# Fitting a helical minibinder to an Immunity protein 40 domain

The site on this target, an Immunity protein 40 domain-containing protein from Bacteroidota, posed a mixed chemical problem. Its strands and loops exposed hydrophobic side chains right beside carboxylates, so a binder had to cover the greasy patches without leaving acidic groups cut off from both water and partners.

Target sequence: MNEVEIFFQEKAIKRGGVVLYSKQDTLDFIKKCKDCDIGILGIDGFYIKETNIQPSLDNSIDYSADLSNNSIYDYDNALEFVSKRDDNLFFEIVCD

Starting binder, 86 residues: MELTEKQRIIVDEMVRFLREKLGDELREELVDEAREEIAEEGDVSPAEAGKALLKRYQDAGGPLSPMVYSETRQFAIREVNRLLAQ

The two are predicted to dock like this:
Amino acid sequence: MNEVEIFFQEKAIKRGGVVLYSKQDTLDFIKKCKDCDIGILGIDGFYIKETNIQPSLDNSIDYSADLSNNSIYDYDNALEFVSKRDDNLFFEIVCD
Amino acid sequence: MELTEKQRIIVDEMVRFLREKLGDELREELVDEAREEIAEEGDVSPAEAGKALLKRYQDAGGPLSPMVYSETRQFAIREVNRLLAQ
């Protein structure tokens, strides 16, 4: 776990073999990544159901396609992506 | 339209990985459809290729676990990108 993941440990929702954050906690997570210079490789949305978790493939974004372009440090893009998502989505963040 | 060499490597690695997870439920017809989509879209990352395959699997009624989706994403980002860097 990196220092941001440690910092947000108590906010994490651990279900179905994945670690998820609410929309607001995801926004705060991204801001902390910026403060700590931690790159973001991708963000994936999930719906939490009563007994399971359902990936929402249309609510995902990948920053790893061109590692030479420093897209993993484009925190403003990551914040905009997440802020436009439904409030009922939860997110897994894949850090560098 | 035909896949470039880079696209072929990406698709082959993602298909190999997903066949280990899903077995024969990842039908060849779904793979062929994803290949055609990737050939038309141009520059597609391994993560995007994996998502295209999983979307077609899910649309065909396949049960998509969050763990399989997460593992596919991490394989694409960490392992296939390393292979392409050689």

All structures and effects here came from computational prediction, and none was measured. Each mutant was made from the current lead, the best design up to that point, and compared with it.

## 1. Q74R

The predicted binding outlook for Q74R was neutral. On the binder's fourth helix, Q74 had only grazed target E92, whereas arginine formed a salt bridge with it and lay against target V94. The cost of desolvating the charges may have offset their attraction. The starting design remained the lead.

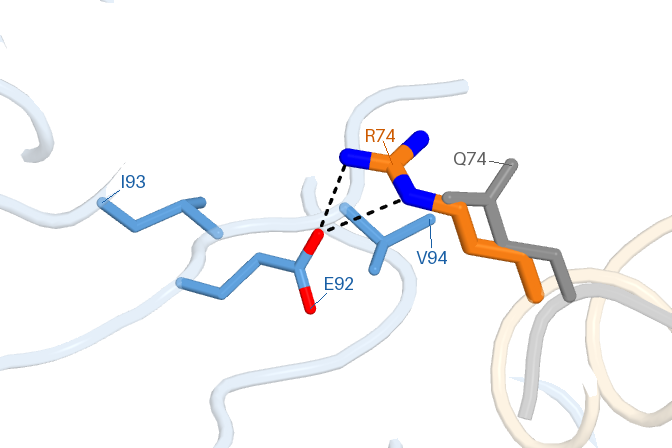
Q74R beside target E92, I93 and V94, with the old side chain in gray, the new one in orange and target residues in blue. Here and below, any dashes link polar atoms that lie close in one sampled model; the text goes by what most predictions agree on, which may be fewer bonds.

## 2. I77L

I77L was flagged as a gain in predicted affinity. Isoleucine, also on helix 4, had rested against target L41 and S64; leucine kept L41 and exchanged S64 for target D62 and V94. Moving the branch one carbon outward probably fitted the same hydrophobic volume better to the strands. This mutant became the current lead.

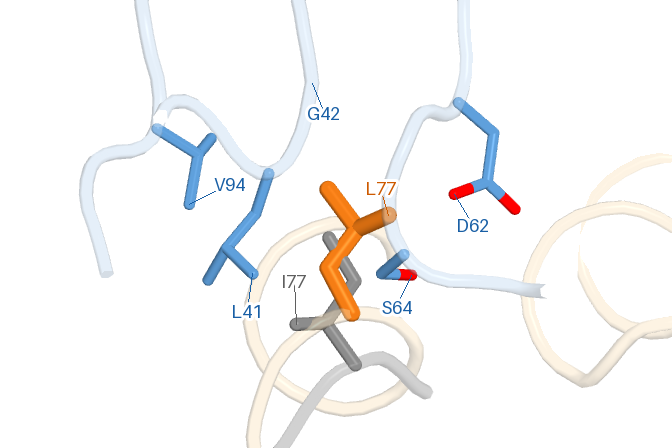
I77L with target L41, G42, D62, S64 and V94.

## 3. A76G

My read on the prediction for A76G was a probable gain in affinity. Neither residue at this helix 4 position made steady contact with the target. Elsewhere, binder L77 reached target G42, while binder A47 left target D62 and binder E48 came near that like charge. Glycine usually costs helix stability, but losing the methyl group may have let the helix settle differently. A76G was carried forward with I77L.

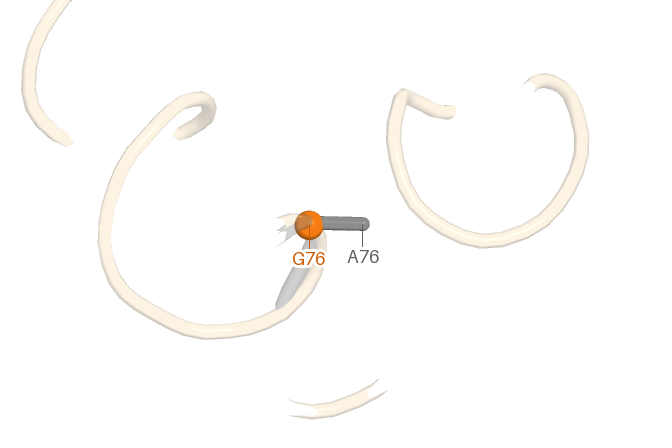
A76G, with no target residue close enough to draw.

## 4. Q74R

With Q74R on this newer lead, the binder was expected to bind about as tightly. Glutamine now hydrogen-bonded to target E92 and touched V94. Arginine substituted a salt bridge to E92 and gave up V94, and binder Y69 lost its hydrogen bond to target D44. It looked like an even trade, and glutamine stayed.

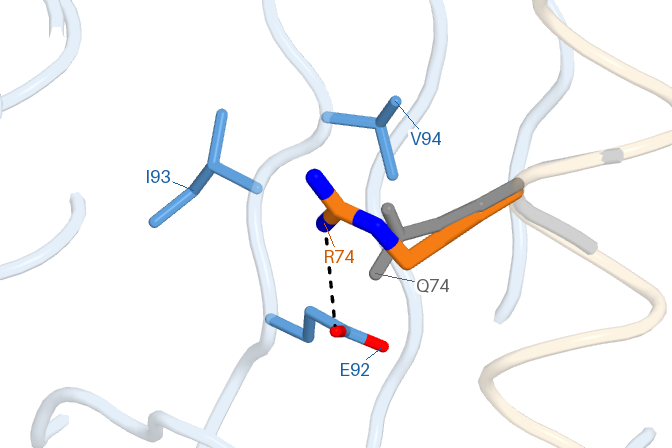
Q74R with target E92, I93 and V94.

## 5. T72S

The T72S mutant, modelled against the target, showed no real change in affinity. Neither hydroxyl side chain engaged the target steadily from this spot on helix 4. The hydrogen bond from binder Y69 to target D44 disappeared again, suggesting that it was marginal. The lead was unchanged.

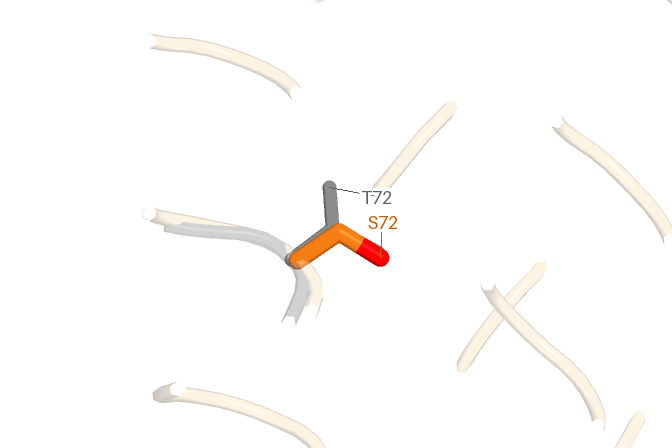
T72S, with no target residue near enough to show.

## 6. L77I

For L77I, the computed outlook was strongly negative. Leucine had covered target L41, G42, D62 and V94, but the restored isoleucine reached only L41, and binder R78 also slipped off target V94. Because the two residues are isomers, shape was the likely cause. Leucine was retained.

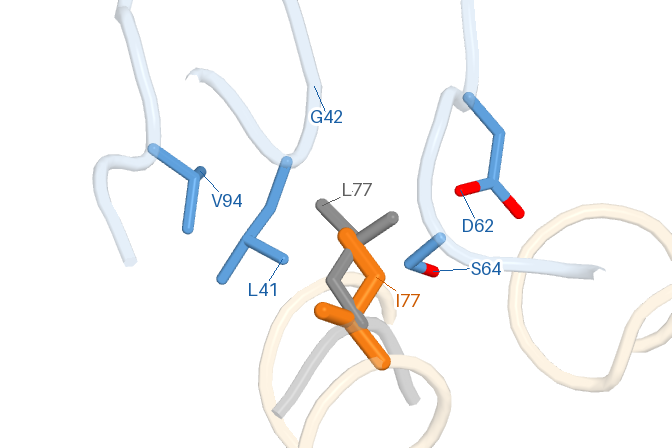
L77I among target L41, G42, D62, S64 and V94.

## 7. A85Q

Predicted affinity came out flat for A85Q. Alanine, near the end of helix 4, had no steady partner, while the longer glutamine reached target L67. A contact so peripheral was perhaps too exposed to matter, and the mutation was not kept.

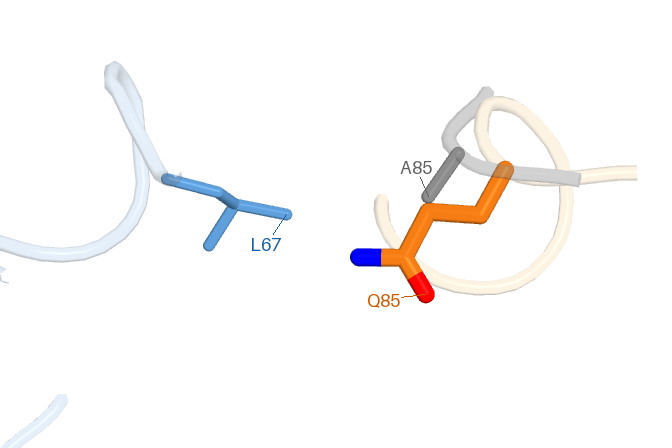
A85Q beside target L67.

## 8. R78K

I read the R78K prediction as no real difference in binding. From helix 4, arginine had leaned on target V94 and hydrogen-bonded to the backbone of C95. Lysine lost that bond but laid its aliphatic stem against target L41 and V94, and it preserved the charge. Arginine stayed in the lead.

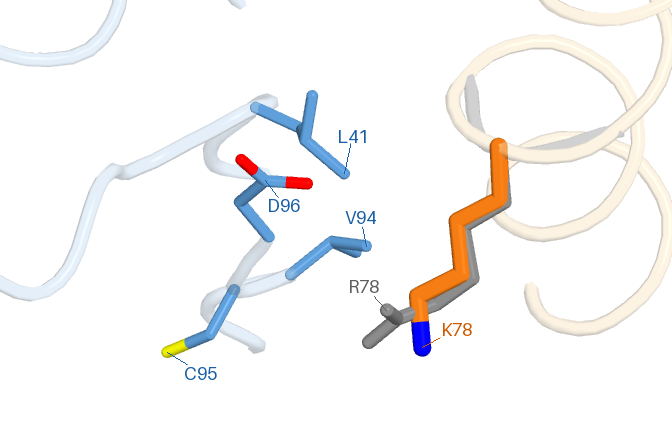
R78K with target L41, V94, C95 and D96.

## 9. N81S

With N81S, the binder was expected to bind more tightly. Asparagine, late in helix 4, had merely brushed target S64 and L67. Serine hydrogen-bonded to both the backbone and side chain of S64, and binder R82 gained a salt bridge to target D96. The shorter side chain probably let this end of the helix sit better against the target's loops. N81S joined A76G/I77L in the current lead.

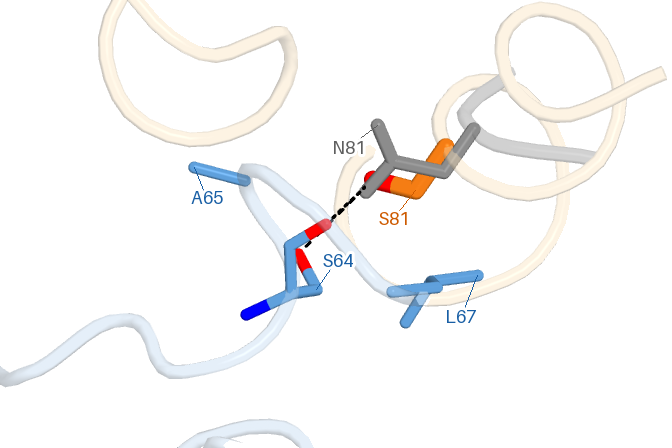
N81S beside target S64, A65 and L67.

## 10. E40A

Modelled against the target, E40A lost affinity. Position 40 lay on binder helix 2 and had no steady target contact before or after. Binder R78 lost a contact with target L41 that it made in the current lead, but this hardly explained the result. The mutation was dropped.

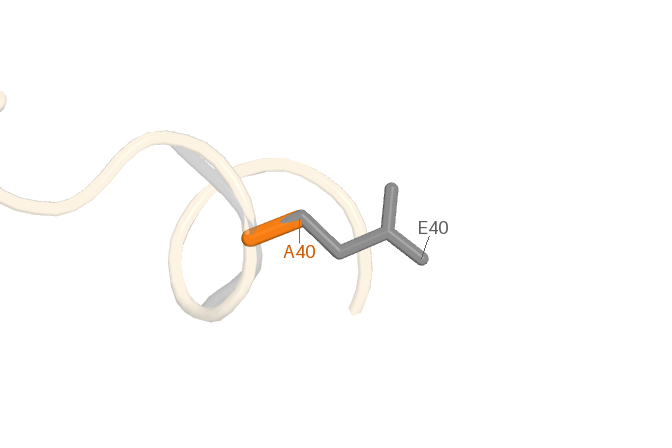
E40A, with no target residue within drawing range.

## 11. P66Q

The predicted outlook for P66Q was much weaker binding. Proline, at the start of helix 4, had nestled against target I53 and P55; glutamine held only I53. Binder S45 and K51 lost hydrogen bonds to target D62 and the L57 backbone, respectively, and binder Y69 stopped packing against target D44. Such scattered losses suggested that the rigid ring helped position the whole binder. Proline stayed.

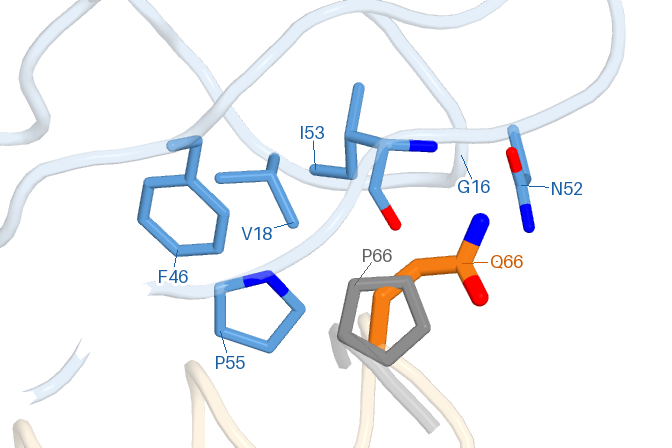
P66Q with target G16, V18, F46, N52, I53 and P55.

## 12. R78A

R78A registered as level in computed affinity. Alanine gave up arginine's packing against target L41 and V94 and its bond to the C95 backbone, leaving only a faint touch on L41. Those contacts apparently added little net benefit. The current lead stood.

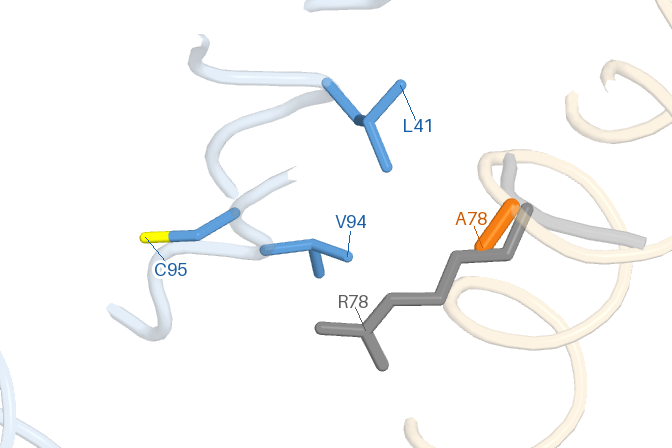
R78A beside target L41, V94 and C95.

## 13. E48R

My read on the modelled E48R mutant was a probable loss in affinity. Glutamate on helix 3 had sat near target D62, and arginine removed that repulsion but scarcely reached D62 itself. Binder R73 gained a salt bridge to D62, yet binder K51, P66 and R82 lost their packing or pairing with target L57, P55 and D96, respectively. The rearrangement seemingly cost more than it returned, so glutamate remained.

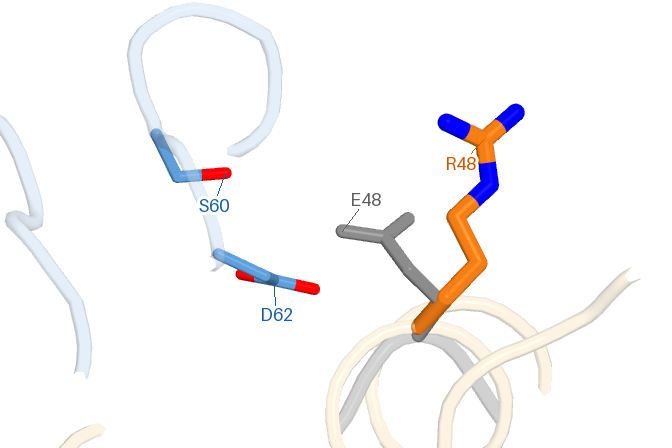
E48R near target S60 and D62.

## 14. S81I

With S81I, the binder was expected to bind less tightly. Isoleucine spread over target S64, A65 and L67 but could not make serine's hydrogen bonds to S64. Hydrophobic bulk appeared a poor substitute for a hydroxyl beside this loop, and serine was kept.

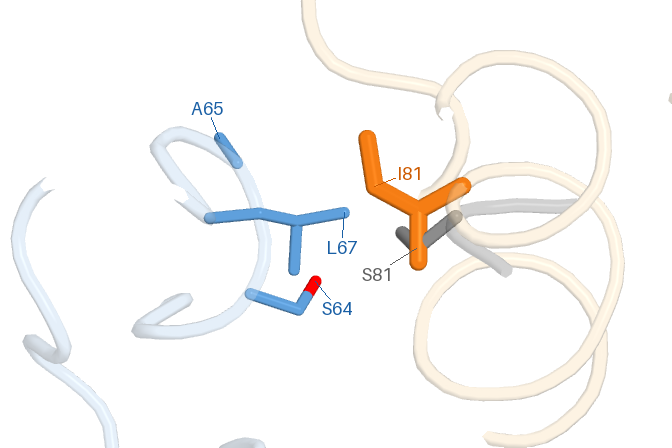
S81I with target S64, A65 and L67.

## 15. L77T

The L77T mutant showed essentially no change in predicted affinity. Threonine touched target L41 and S64, giving up G42, D62 and V94. Binder E48, L64 and P66 gained packing against target D62, L57 and F46, respectively, while binder K51, R73 and R78 each shed some contact. These shifts may have balanced out. Threonine is β-branched like isoleucine, so branching alone could not explain L77I, although the lead had since acquired S81. Leucine stayed.

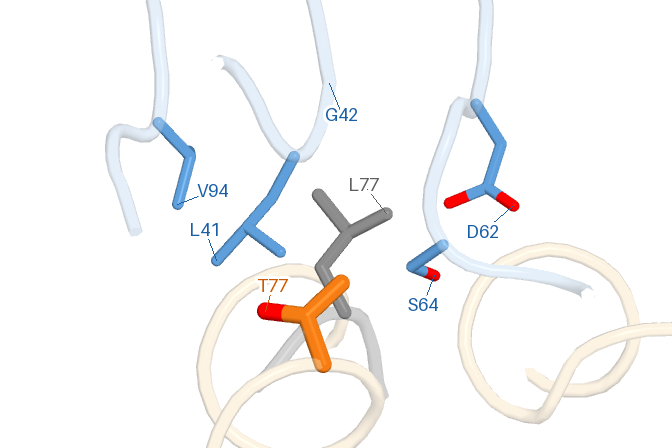
L77T among target L41, G42, D62, S64 and V94.

## 16. R78E

The computed binding outlook for R78E was sharply negative. Glutamate still lay against target L41 and V94 but lost the bond to the C95 backbone, and binder K55 left target L57. Lysine and alanine had lost that same bond harmlessly, so the likelier problem was negative charge on an acidic surface that included target D96. The mutant was discarded.

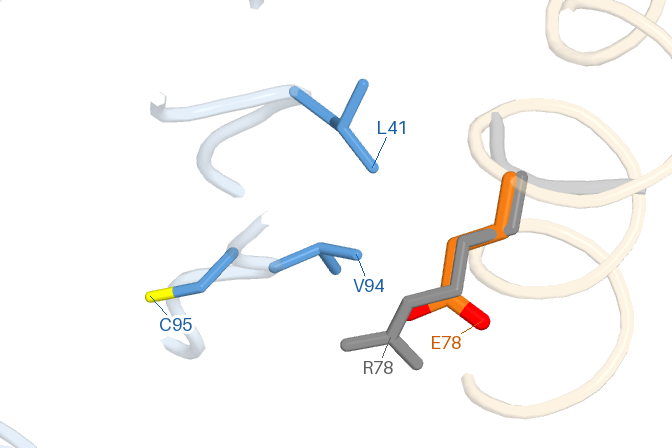
R78E with target L41, V94 and C95.

## 17. M67H

M67H was flagged as lower in predicted affinity. Early in helix 4, both methionine and histidine only skimmed target G16, G17 and V18. The contacts offered no explanation, though a rigid polar ring might suit that edge less well than a flexible thioether. Methionine remained.

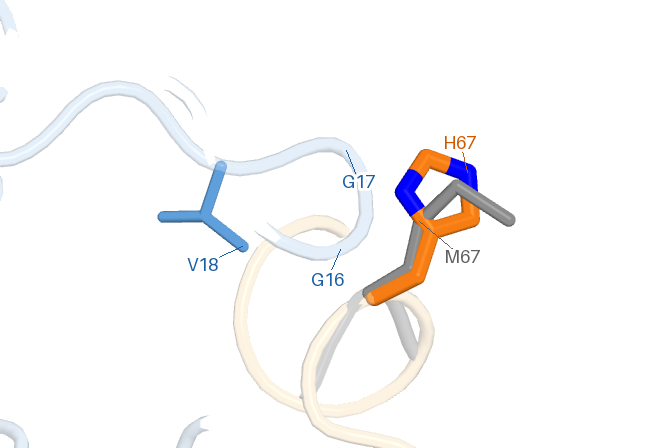
M67H beside target G16, G17 and V18.

## 18. K55Y

I read the K55Y prediction as a large loss in affinity. Tyrosine rested on target L57 from helix 3, as lysine had, and binder R78 came away from target L41. That seemed too little for so large an effect; removing a positive charge facing an acidic target may have contributed. Lysine was kept.

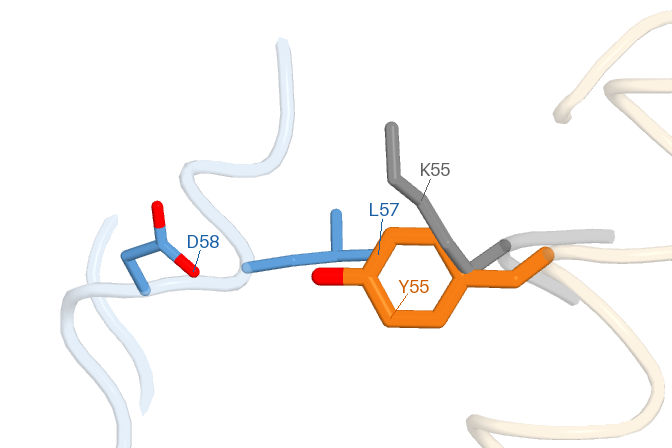
K55Y with target L57 and D58.

## 19. K51Q

With K51Q, the binder was expected to bind far less tightly. Glutamine, on helix 3, reproduced lysine's packing against target L57 and its hydrogen bonds to the L57 backbone and S60. Only the contact between binder R78 and target L41 vanished. Lost charge was again a plausible cause that the contacts could not confirm, and the lead stood.

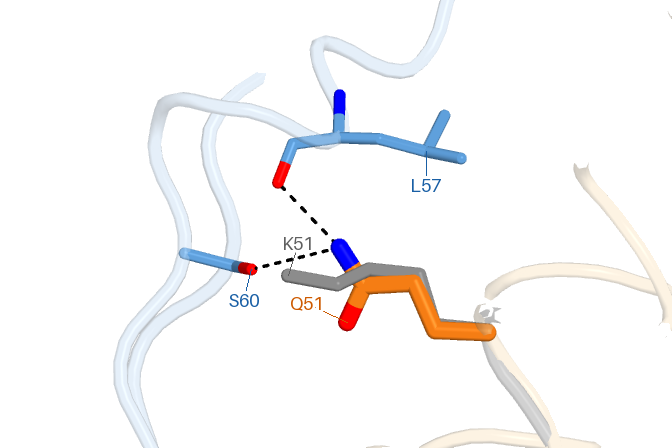
K51Q beside target L57 and S60.

## The final design and the target's preferences

The best design was A76G/I77L/N81S, which had a confidently modelled interface and was predicted to bind far better than the start.

Final sequence: MELTEKQRIIVDEMVRFLREKLGDELREELVDEAREEIAEEGDVSPAEAGKALLKRYQDAGGPLSPMVYSETRQFGLREVSRLLAQ

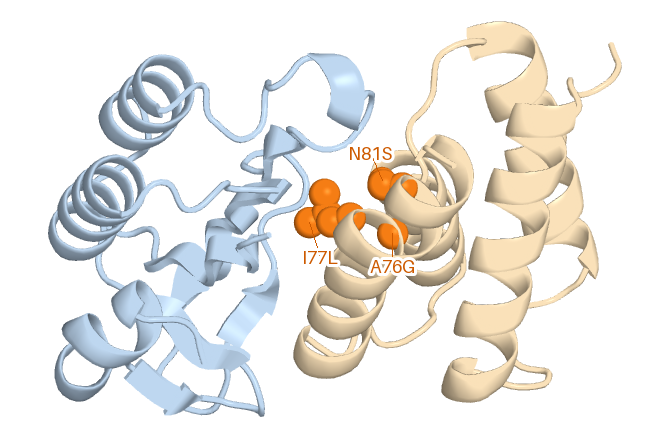
The final complex, with the target in pale blue, the binder in pale orange and the changes A76G/I77L/N81S as orange spheres.

Binder helix 4 carried most of the modelled interface. The predictions favored proline at binder position 66 against target I53 and P55, leucine at 77 over target L41 and V94, and a small hydroxyl at 81 for target S64. They also preferred glycine to alanine at binder position 76, apparently for indirect reasons. Binder Y69 and R73 engaged target D44, and binder S70 bonded to target E92, but none of the three was mutated. Binder positions 72, 74 and 85 tolerated the substitutions tried.

On helix 3, the predictions favored lysines at 51 and 55, probably for their charge. Positive charge was no general remedy, however, since Q74R was neutral and E48R fared worse. Binder position 78 accepted arginine, lysine or alanine but strongly disfavored glutamate, and 77 tolerated threonine but disfavored isoleucine. The predictions also argued against glutamine at 66, histidine at 67, alanine at 40 and hydrophobic bulk at 81.